The target is a bacterial ABM domain-containing protein.

Target sequence: MSQPIYVTAKFRIKTEKLSEANALMQNLITKTLQNEENCISYTYLKNNNVENEFTSFEIWKDADAEANHWTTSHIAEALKQLPEMLETEPEINKWNRI

Starting nanobody (VHH), numbered sequentially along the chain: QVQLQESGGGLVQAGGSLRLSCAVSGSSIRVIKMGWYRQAPGKQREFVASIWGDVGKRYRDSVKGRFTISRDNAKNTVYLQMNSLKPEDTAVYYCNALIVTLGGSRSFGDYWGQGTQVTVSS

Modelled complex:
Amino acid sequence: MSQPIYVTAKFRIKTEKLSEANALMQNLITKTLQNEENCISYTYLKNNNVENEFTSFEIWKDADAEANHWTTSHIAEALKQLPEMLETEPEINKWNRI
Amino acid sequence: QVQLQESGGGLVQAGGSLRLSCAVSGSSIRVIKMGWYRQAPGKQREFVASIWGDVGKRYRDSVKGRFTISRDNAKNTVYLQMNSLKPEDTAVYYCNALIVTLGGSRSFGDYWGQGTQVTVSS
């Protein structure tokens, strides 16, 4: 029996790219939730104390669902733009609920 | 089974150059990102450079203009050209990759090589 996979990807965005990155993140939220049946939850959260720092907060039905996310066209398109907006490398962590 | 193997490290004088390579082996994989990190004795591992796909290159500020990351997709190999080396660049360099395995049961994971020593003498 597979368990849901929780994922966070923490990163900082170059200050001058914040508006563009916000639009990109909103599009990823929309496309992921619309097109990925096994995505339980997908959003981005802003750090209240570090203005340009964000984390994804993701819940996937299983490891297959998480892996399939990275093969989608909306991720492929985001990866053409997102790296140039980043101030830091994303820190990606996976979690199971206790 | 996915494996990452670094090569190209060694001893070089300050001002010299080295080229690191990291080959990714495995069947039915898609490599999302490749990169280099380094760790000197007594220090935390630190980011050096990454390439997302073919075009999204990022560098640690202290190596910009001296190091160049590149990728050969036909060989699933990433390179780090290191020019104008300084003693401060002395470290074990680790290859890193984010990889989707595409077999019957797909997975996404973060993979690391075993490291290659770079020593820059003054």
């Amino acid at each position: 029996m597979s368990q849901p996979i929780y994922v966070t990807a923490k990163f900082r965005i170059k200050t001058e790219k914040l508006s563009e990155a916000n639009a990109l993140m909103q599009n990823l939220i929309t496309k992921t939730l619309q097109n990925e049946e096994n995505c339980i939850s997908y959003t981005y959260l802003k750090n209240n104390n570090v203005e340009n720092e964000f984390t994804s907060f993701e819940i996937w039905k299983d490891a297959d669902a998480e892996a399939n996310h990275w093969t989608t066209s909306h991720i492929a398109e985001a990866l053409k733009q997102l790296p140039e907006m980043l101030e830091t490398e994303p820190e990606i962590n996976k979690w199971n609920r206790i | 089974q996915v494996q990452l193997q670094e090569s190209g490290g060694g001893l070089v004088q300050a001002g010299g150059s080295l080229r690191l390579s990291c080959a990714v082996s495995g069947s039915s994989i898609r490599v999302i990102k490749m990169g280099w990190y380094r760790q000197a004795p007594g220090k935390q591992r630190e980011f050096v450079a990454s390439i997302w796909g073919d075009v999204g290159k990022r560098y640690r500020d202290s190596v910009k203009g001296r190091f160049t990351i590149s990728r050969d997709n036909a060989k699933n190999t990433v390179y780090l050209q290191m020019n104008s080396l300084k003693p401060e660049d002395t470290a074990v360099y680790y290859c890193n990759a984010l990889i989707v395995t595409l077999g019957g049961s797909r997975s996404f994971g973060d993979y690391w090589g075993q490291g290659t020593q770079v020593t820059v003498s003054s």

Every structure and binding outcome here is computed; none has been measured.

Round 1 makes W52K and S105N, and binding would probably be severely compromised. In the parent sequence, Trp52 of CDR2 lies against the target's Leu79, Pro83 and Pro90, while Ser105 of CDR3 only grazes target Asp64. The variant has no reliable docking position. Replacing a broad ring with a flexible, charged chain on a nonpolar patch is the likelier cause, though neither edit is tested alone.

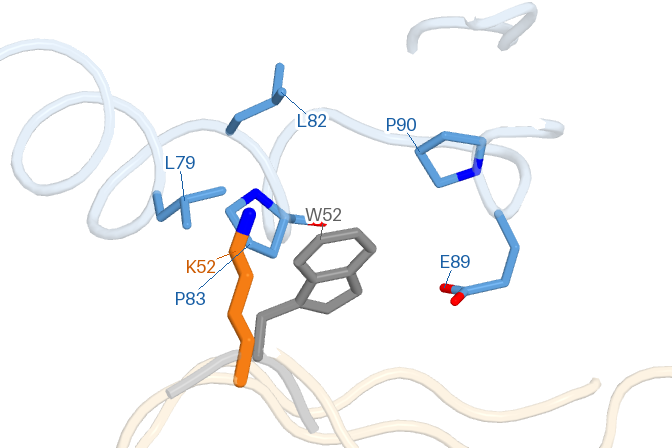
W52K on the parent's pose near target Leu79, Pro83 and Pro90, with the old side chain gray, the new one orange and target residues blue. In every panel, a dashed line is a polar contact in that particular model; a bond that most other predictions lack is treated as absent in the text.

Round 2 pairs R30K with I32M, and the predicted effect on binding is strongly unfavorable. These CDR1 residues meet a target helix, Arg30 resting on Thr71 and Ile32 on Trp70. Lysine keeps the charge and methionine stays nonpolar, yet the complex can no longer be modelled with confidence, which suggests that shape matters here too.

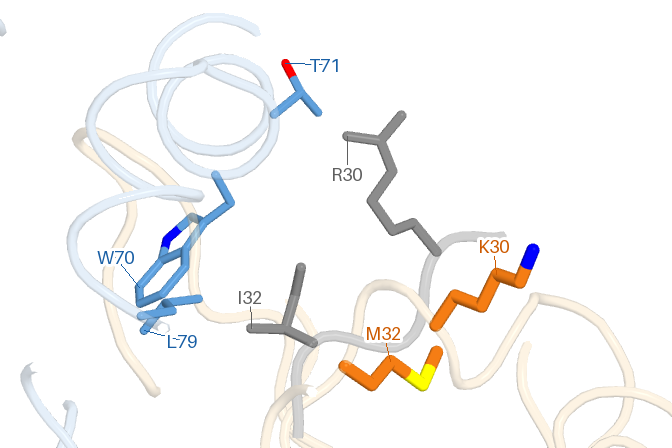
R30K and I32M laid onto the parent's pose, with target Trp70, Thr71 and Leu79.

In round 3, R30T with S105E gives a large predicted loss of affinity, again without a dependable pose. Threonine may be too short to reach target Thr71 as Arg30 does, and glutamate would bring a negative charge near target Asp64. Either could be responsible.

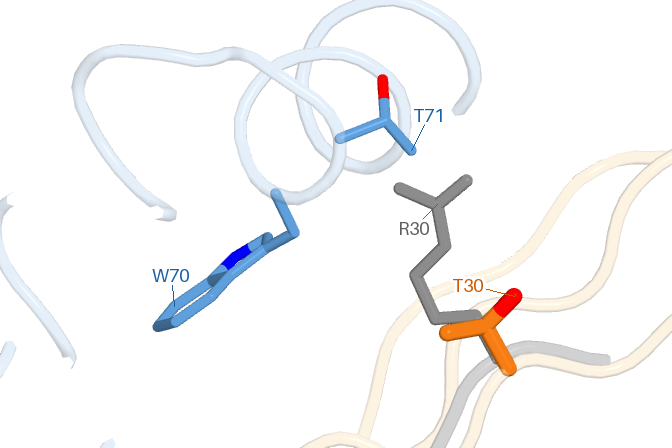
R30T laid onto the parent's pose, beside target Trp70 and Thr71.

Round 4 introduces R106K and F108G in CDR3, which would probably weaken binding greatly. In the parent sequence, Arg106 hydrogen-bonds to target Asn68 and, through its backbone, to Asp64. Phe108 sits against target Glu66, Ala67, Trp70 and Ile92 and makes a backbone hydrogen bond to Lys94.

After the edits, Lys106 merely brushes target Ile5 and Gly108 holds no lasting contact. The binder shifts, its Leu98 meeting target Trp70 and its Arg58 leaving Thr88. The loop appears to have lost its anchorage.

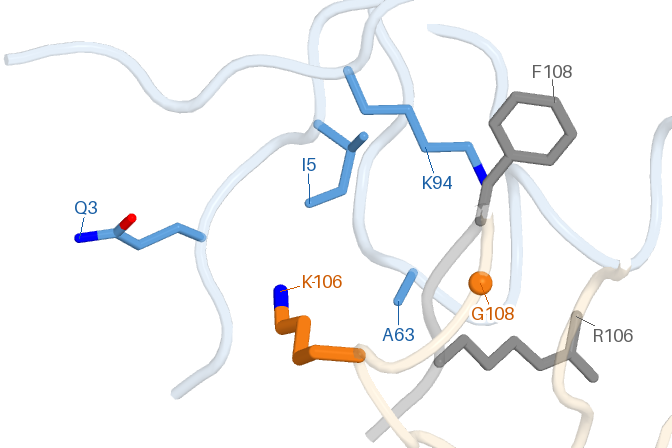
F108G and R106K, with the old binder laid onto the new pose, near target Ile5, Ala63 and Lys94.

For S107Y and F108Y in round 5, the computed effect on binding is heavily unfavorable. Residue 107 stays at the margin, the tyrosine skimming target Ala67 and Lys94. Tyr108 keeps most of phenylalanine's contacts, trades target Ile92 for packing against Lys94 and adds a hydrogen bond to Glu66. Binder Trp52 also reaches target Trp70. These contacts look reasonable and do not explain the size of the drop.

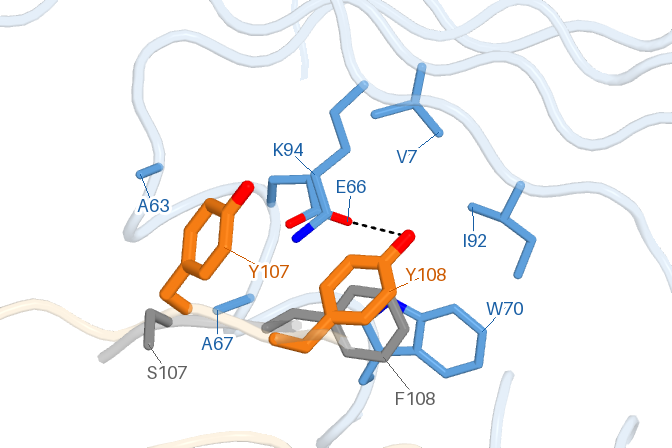
F108Y and S107Y with target Glu66, Ala67, Trp70, Ile92 and Lys94.

Round 6 combines I32M and R58H, for a steep fall in predicted affinity and no trustworthy pose. Arg58 in CDR2 normally runs along a target loop, touching Leu86, Thr88 and Glu89, hydrogen-bonding to the backbone of Glu87 and forming a salt bridge with Glu89. Histidine is shorter and mostly neutral, so it probably cannot do all of this. The Ile32 contact with target Trp70 is altered at the same time.

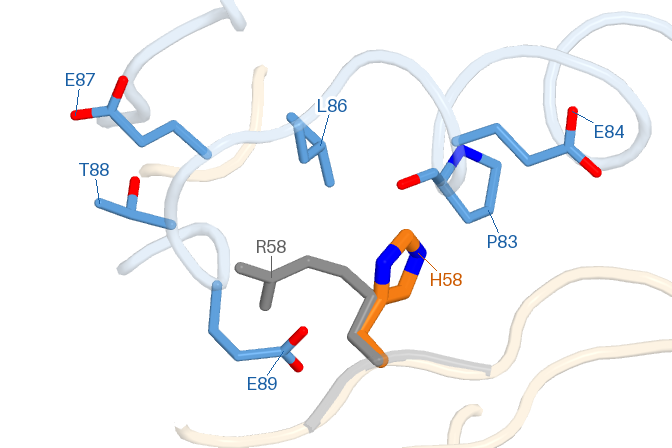
R58H laid onto the parent's pose, beside target Leu86, Glu87, Thr88 and Glu89.

With R30T and I32A in round 7, binding would probably be badly impaired. Both CDR1 side chains shrink, and the model finds no convincing placement for the binder. A plausible reading is that the smaller residues leave target Thr71 and Trp70 poorly covered.

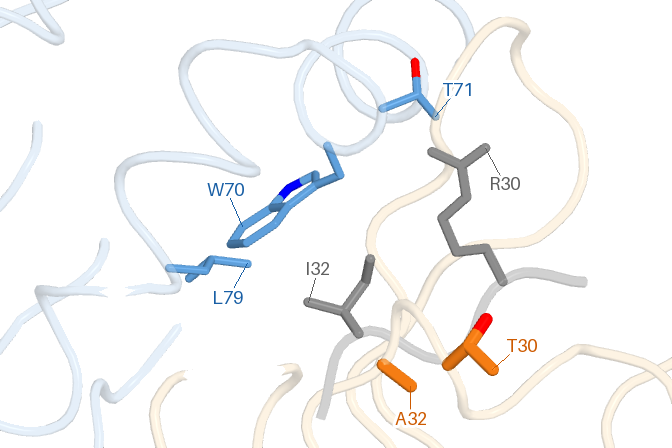
R30T and I32A laid onto the parent's pose, with target Trp70, Thr71 and Leu79.

Round 8 tries I32V and G56Y, with a sharply unfavorable predicted effect and no settled binding mode. Valine keeps isoleucine's branching but has one carbon fewer to offer target Trp70. Gly56 in CDR2 lies just within reach of target Pro83, and tyrosine adds considerable bulk there while restricting the backbone. The two effects cannot be separated.

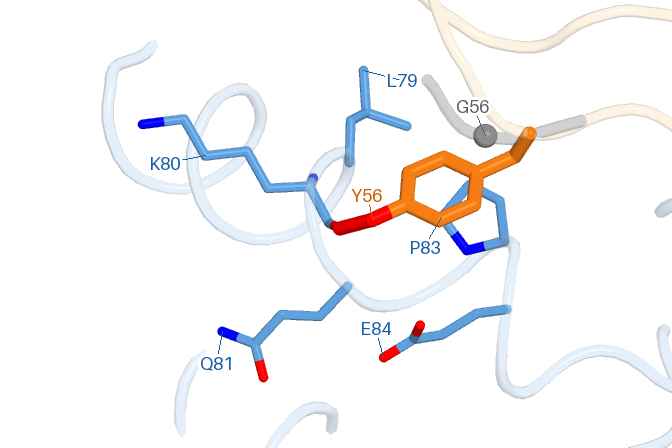
G56Y with target Leu79, Lys80, Pro83 and Glu84.

In round 9, G56Q with R58H lowers predicted affinity, though less drastically than the earlier edits. Gln56 settles against target Pro83 and Glu84, so this position has room for a side chain. His58 retains target Leu86 and hydrogen-bonds to Glu89, but gives up the salt bridge, the Glu87 backbone bond and the Thr88 contact. Elsewhere, binder Arg30 leaves Thr71 and Phe108 leaves Ile92. The new glutamine contacts apparently do not make up for these losses.

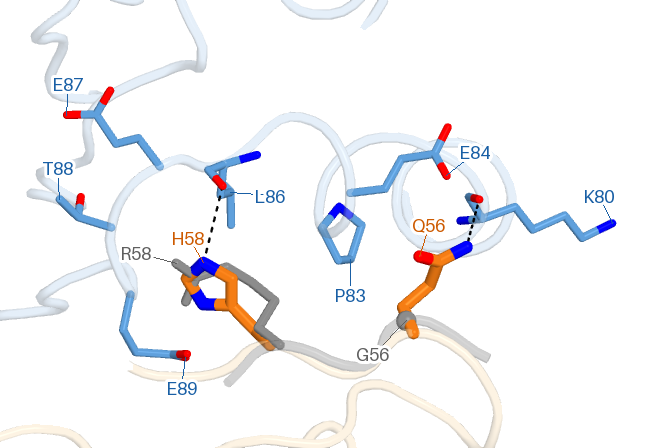
R58H and G56Q with target Pro83, Glu84, Leu86 and Glu89.

Round 10 makes R30K and S105V, and binding would probably suffer greatly. The nanobody docks differently. Lys30 is now away from target Thr71, lying against Lys80, hydrogen-bonding to its backbone and forming a salt bridge with Glu84. Val105 makes no consistent contact. The salt bridge looks attractive in isolation, but it belongs to a poorer arrangement overall.

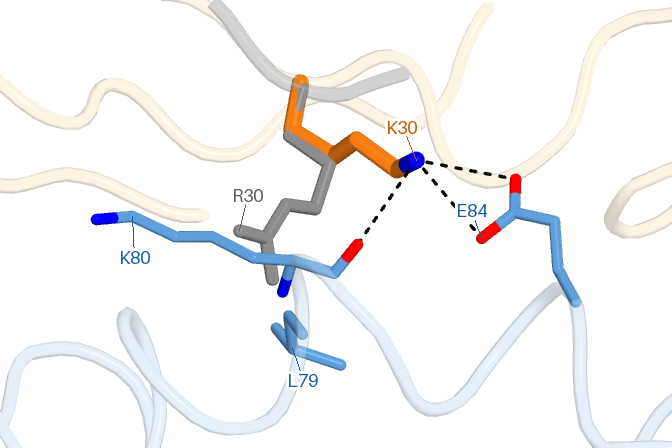
R30K, with the old binder laid onto the new pose, near target Leu79, Lys80 and Glu84.

For D54E and G104P in round 11, the predicted effect on binding is favorable, and this variant becomes the parent sequence. Neither position, in CDR2 and CDR3 respectively, touches the target steadily before or after. The contact gained is elsewhere, between binder Arg58 and target Pro83. Proline may stiffen CDR3 in a useful shape, or the longer glutamate may adjust CDR2, but the contacts do not establish a cause.

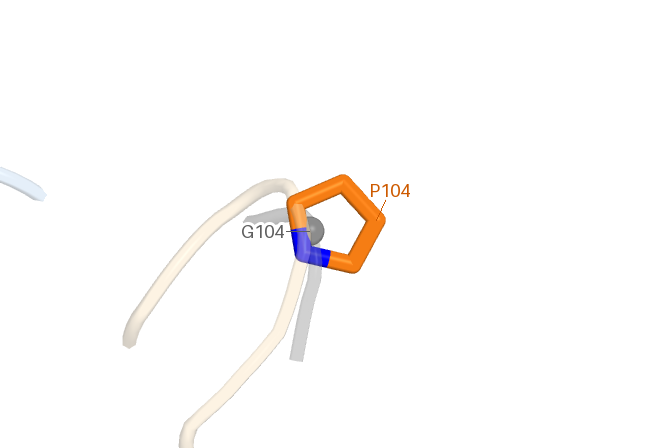
G104P, with no target residue close enough to be drawn.

Round 12 applies I32T and F108K to the new parent sequence, giving a major predicted loss of affinity and no credible pose. Threonine puts a hydroxyl where Ile32 meets the ring of target Trp70. Lysine removes the phenyl ring that lies against target Glu66, Ala67 and Trp70. Disturbing Trp70 from both loops may be the problem, but since every earlier variant at position 32 also loses its pose, lysine cannot be singled out.

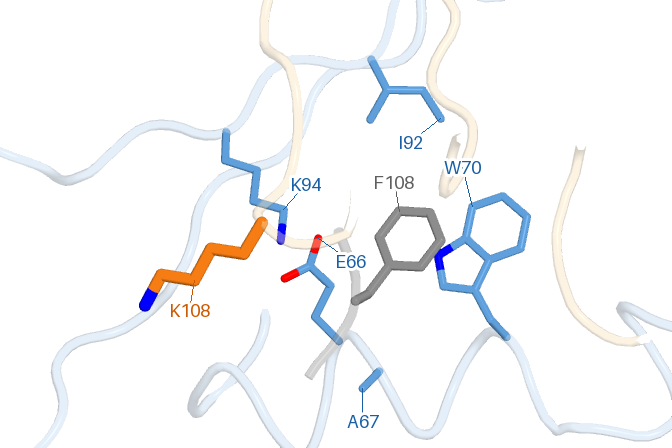
F108K laid onto the parent's pose, with target Glu66, Ala67, Trp70 and Lys94.

With K33L and R58A in round 13, binding would probably be deeply compromised, and the predicted complex becomes unreliable. Binder Lys33 and Arg58 each form a salt bridge with target Glu89, and neither replacement can. Alanine also lacks the reach to cover target Pro83, Leu86 and Thr88 or to bond to the backbone of Leu86 and Glu87. Glu89 would be left facing nonpolar side chains in place of its charged partners.

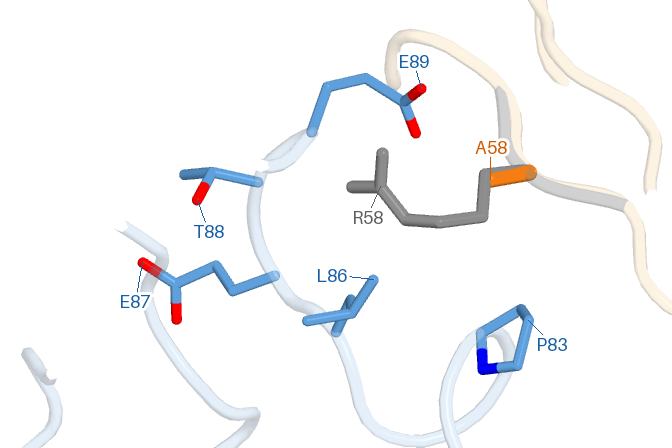
R58A laid onto the parent's pose, with target Pro83, Leu86, Thr88 and Glu89.

Round 14 brings L98I and F108R, both in CDR3, and the computed effect on binding is favorable. Both are carried into the parent sequence. Ile98 only grazes target Ile92, as leucine does. Arg108 preserves phenylalanine's contacts with target Glu66, Ala67 and Trp70 and the backbone bond to Lys94, and adds a salt bridge to Glu66. It also lies against Lys94, bringing like charges close. Binder Val100 gains contact with Ala67, while Trp52 loses a hydrogen bond that it makes to Glu89 in the previous parent.

Arginine's long chain and flat, charged tip may let it pack like a ring while pairing with the glutamate. Charge alone is no guarantee, given the lysine variant in round 12, and a contribution from L98I cannot be excluded.

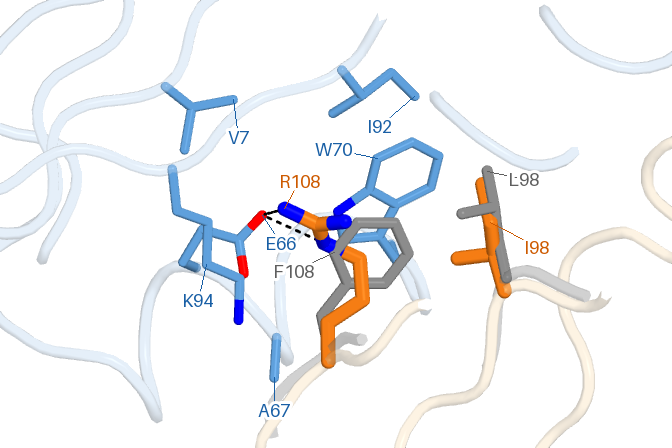
F108R and L98I with target Glu66, Ala67, Trp70, Ile92 and Lys94.

In round 15, G53M with V100W produces a large drop in predicted affinity. In CDR2, Met53 turns a glancing contact with target Leu79 into real packing, and Val55 joins it. In CDR3, Val100 sits against target Ala67 and Thr71, whereas Trp100 lies against Glu66 and Ala67, both of which Arg108 stops packing against. Arg106 exchanges its backbone bond to target Asp64 for a salt bridge. The large ring seems to crowd Arg108 out of its site, although G53M may share the cost.

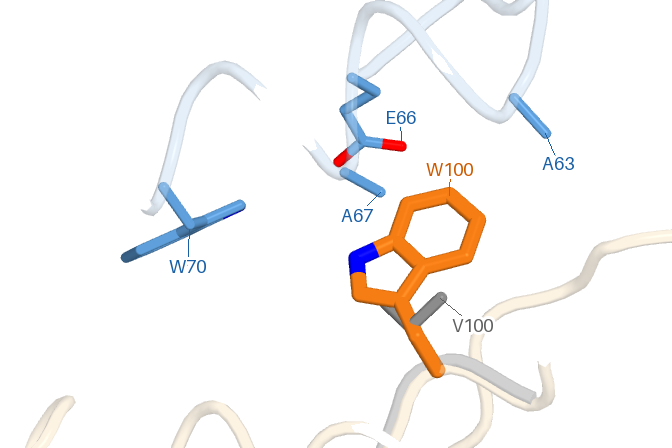
V100W, with the old binder laid onto the new pose, near target Glu66, Ala67 and Trp70.

Round 16 tests I32G and I98R, whose predicted effect on binding is severely unfavorable, with no pose that can be trusted. Glycine removes the side chain that meets target Trp70, and arginine introduces a long, charged one near the nonpolar Ile92. Both plausibly suit this hydrophobic surface poorly.

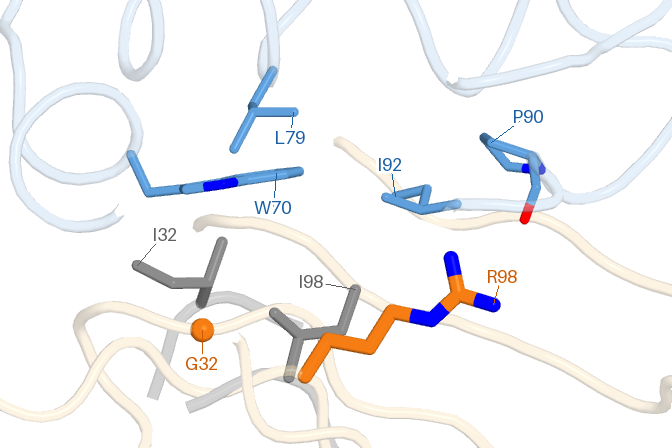
I32G and I98R laid onto the parent's pose, with target Trp70, Pro90 and Ile92.

The best design overall comes from round 14 and carries D54E, L98I, G104P and F108R. It is predicted to bind better than the starting nanobody, with a confidently modelled interface.

Final sequence: QVQLQESGGGLVQAGGSLRLSCAVSGSSIRVIKMGWYRQAPGKQREFVASIWGEVGKRYRDSVKGRFTISRDNAKNTVYLQMNSLKPEDTAVYYCNAIIVTLGPSRSRGDYWGQGTQVTVSS

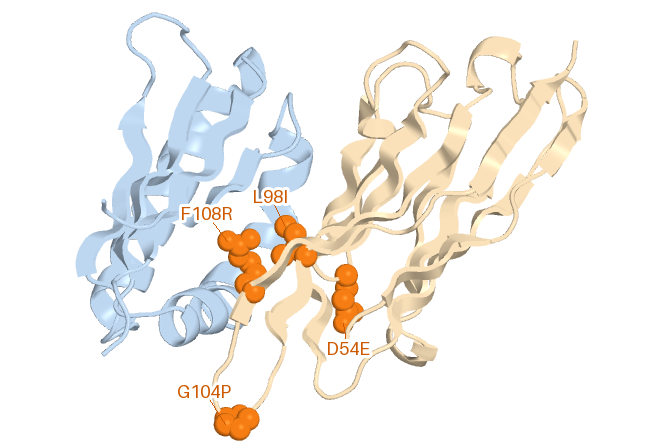
The whole final complex, with the target pale blue, the binder pale orange and the side chains that differ from the start as orange spheres.

The predictions favor a binder that covers the target's nonpolar surface and pairs with the acidic residues on either side. Target Trp70 is central, met by binder Ile32, Trp52 and Arg108, and Trp52 also supplies a broad ring for Leu79, Pro83 and Pro90. Target Glu89 takes positive charges from Lys33 and Arg58, supported by a hydrogen bond from Ser50 and packing from framework Phe47. Position 58 appears to need arginine's length as well, to follow the target loop from Leu86 to Glu89.

Along the helix bearing Trp70, the models favor Arg30 against target Thr71, a compact Val100 against Ala67 and Thr71, and Arg106 bonded to Asp64 and Asn68. At position 108 they favor a side chain that packs broadly while its backbone bonds to target Lys94, with the best design using arginine to reach Glu66 too.

They argue against shrinking or swapping Ile32, replacing Arg30 or Arg58, stripping the charges around target Glu89, and adding bulk at position 100. Every variant that changes Ile32 loses a reliable pose, even with conservative replacements. Because all edits come in pairs, these are patterns, not isolated effects. Loop positions away from the target, such as 54 and 104, offer room for predicted gains, while an extra contact seems to be worth little if it displaces the existing ones.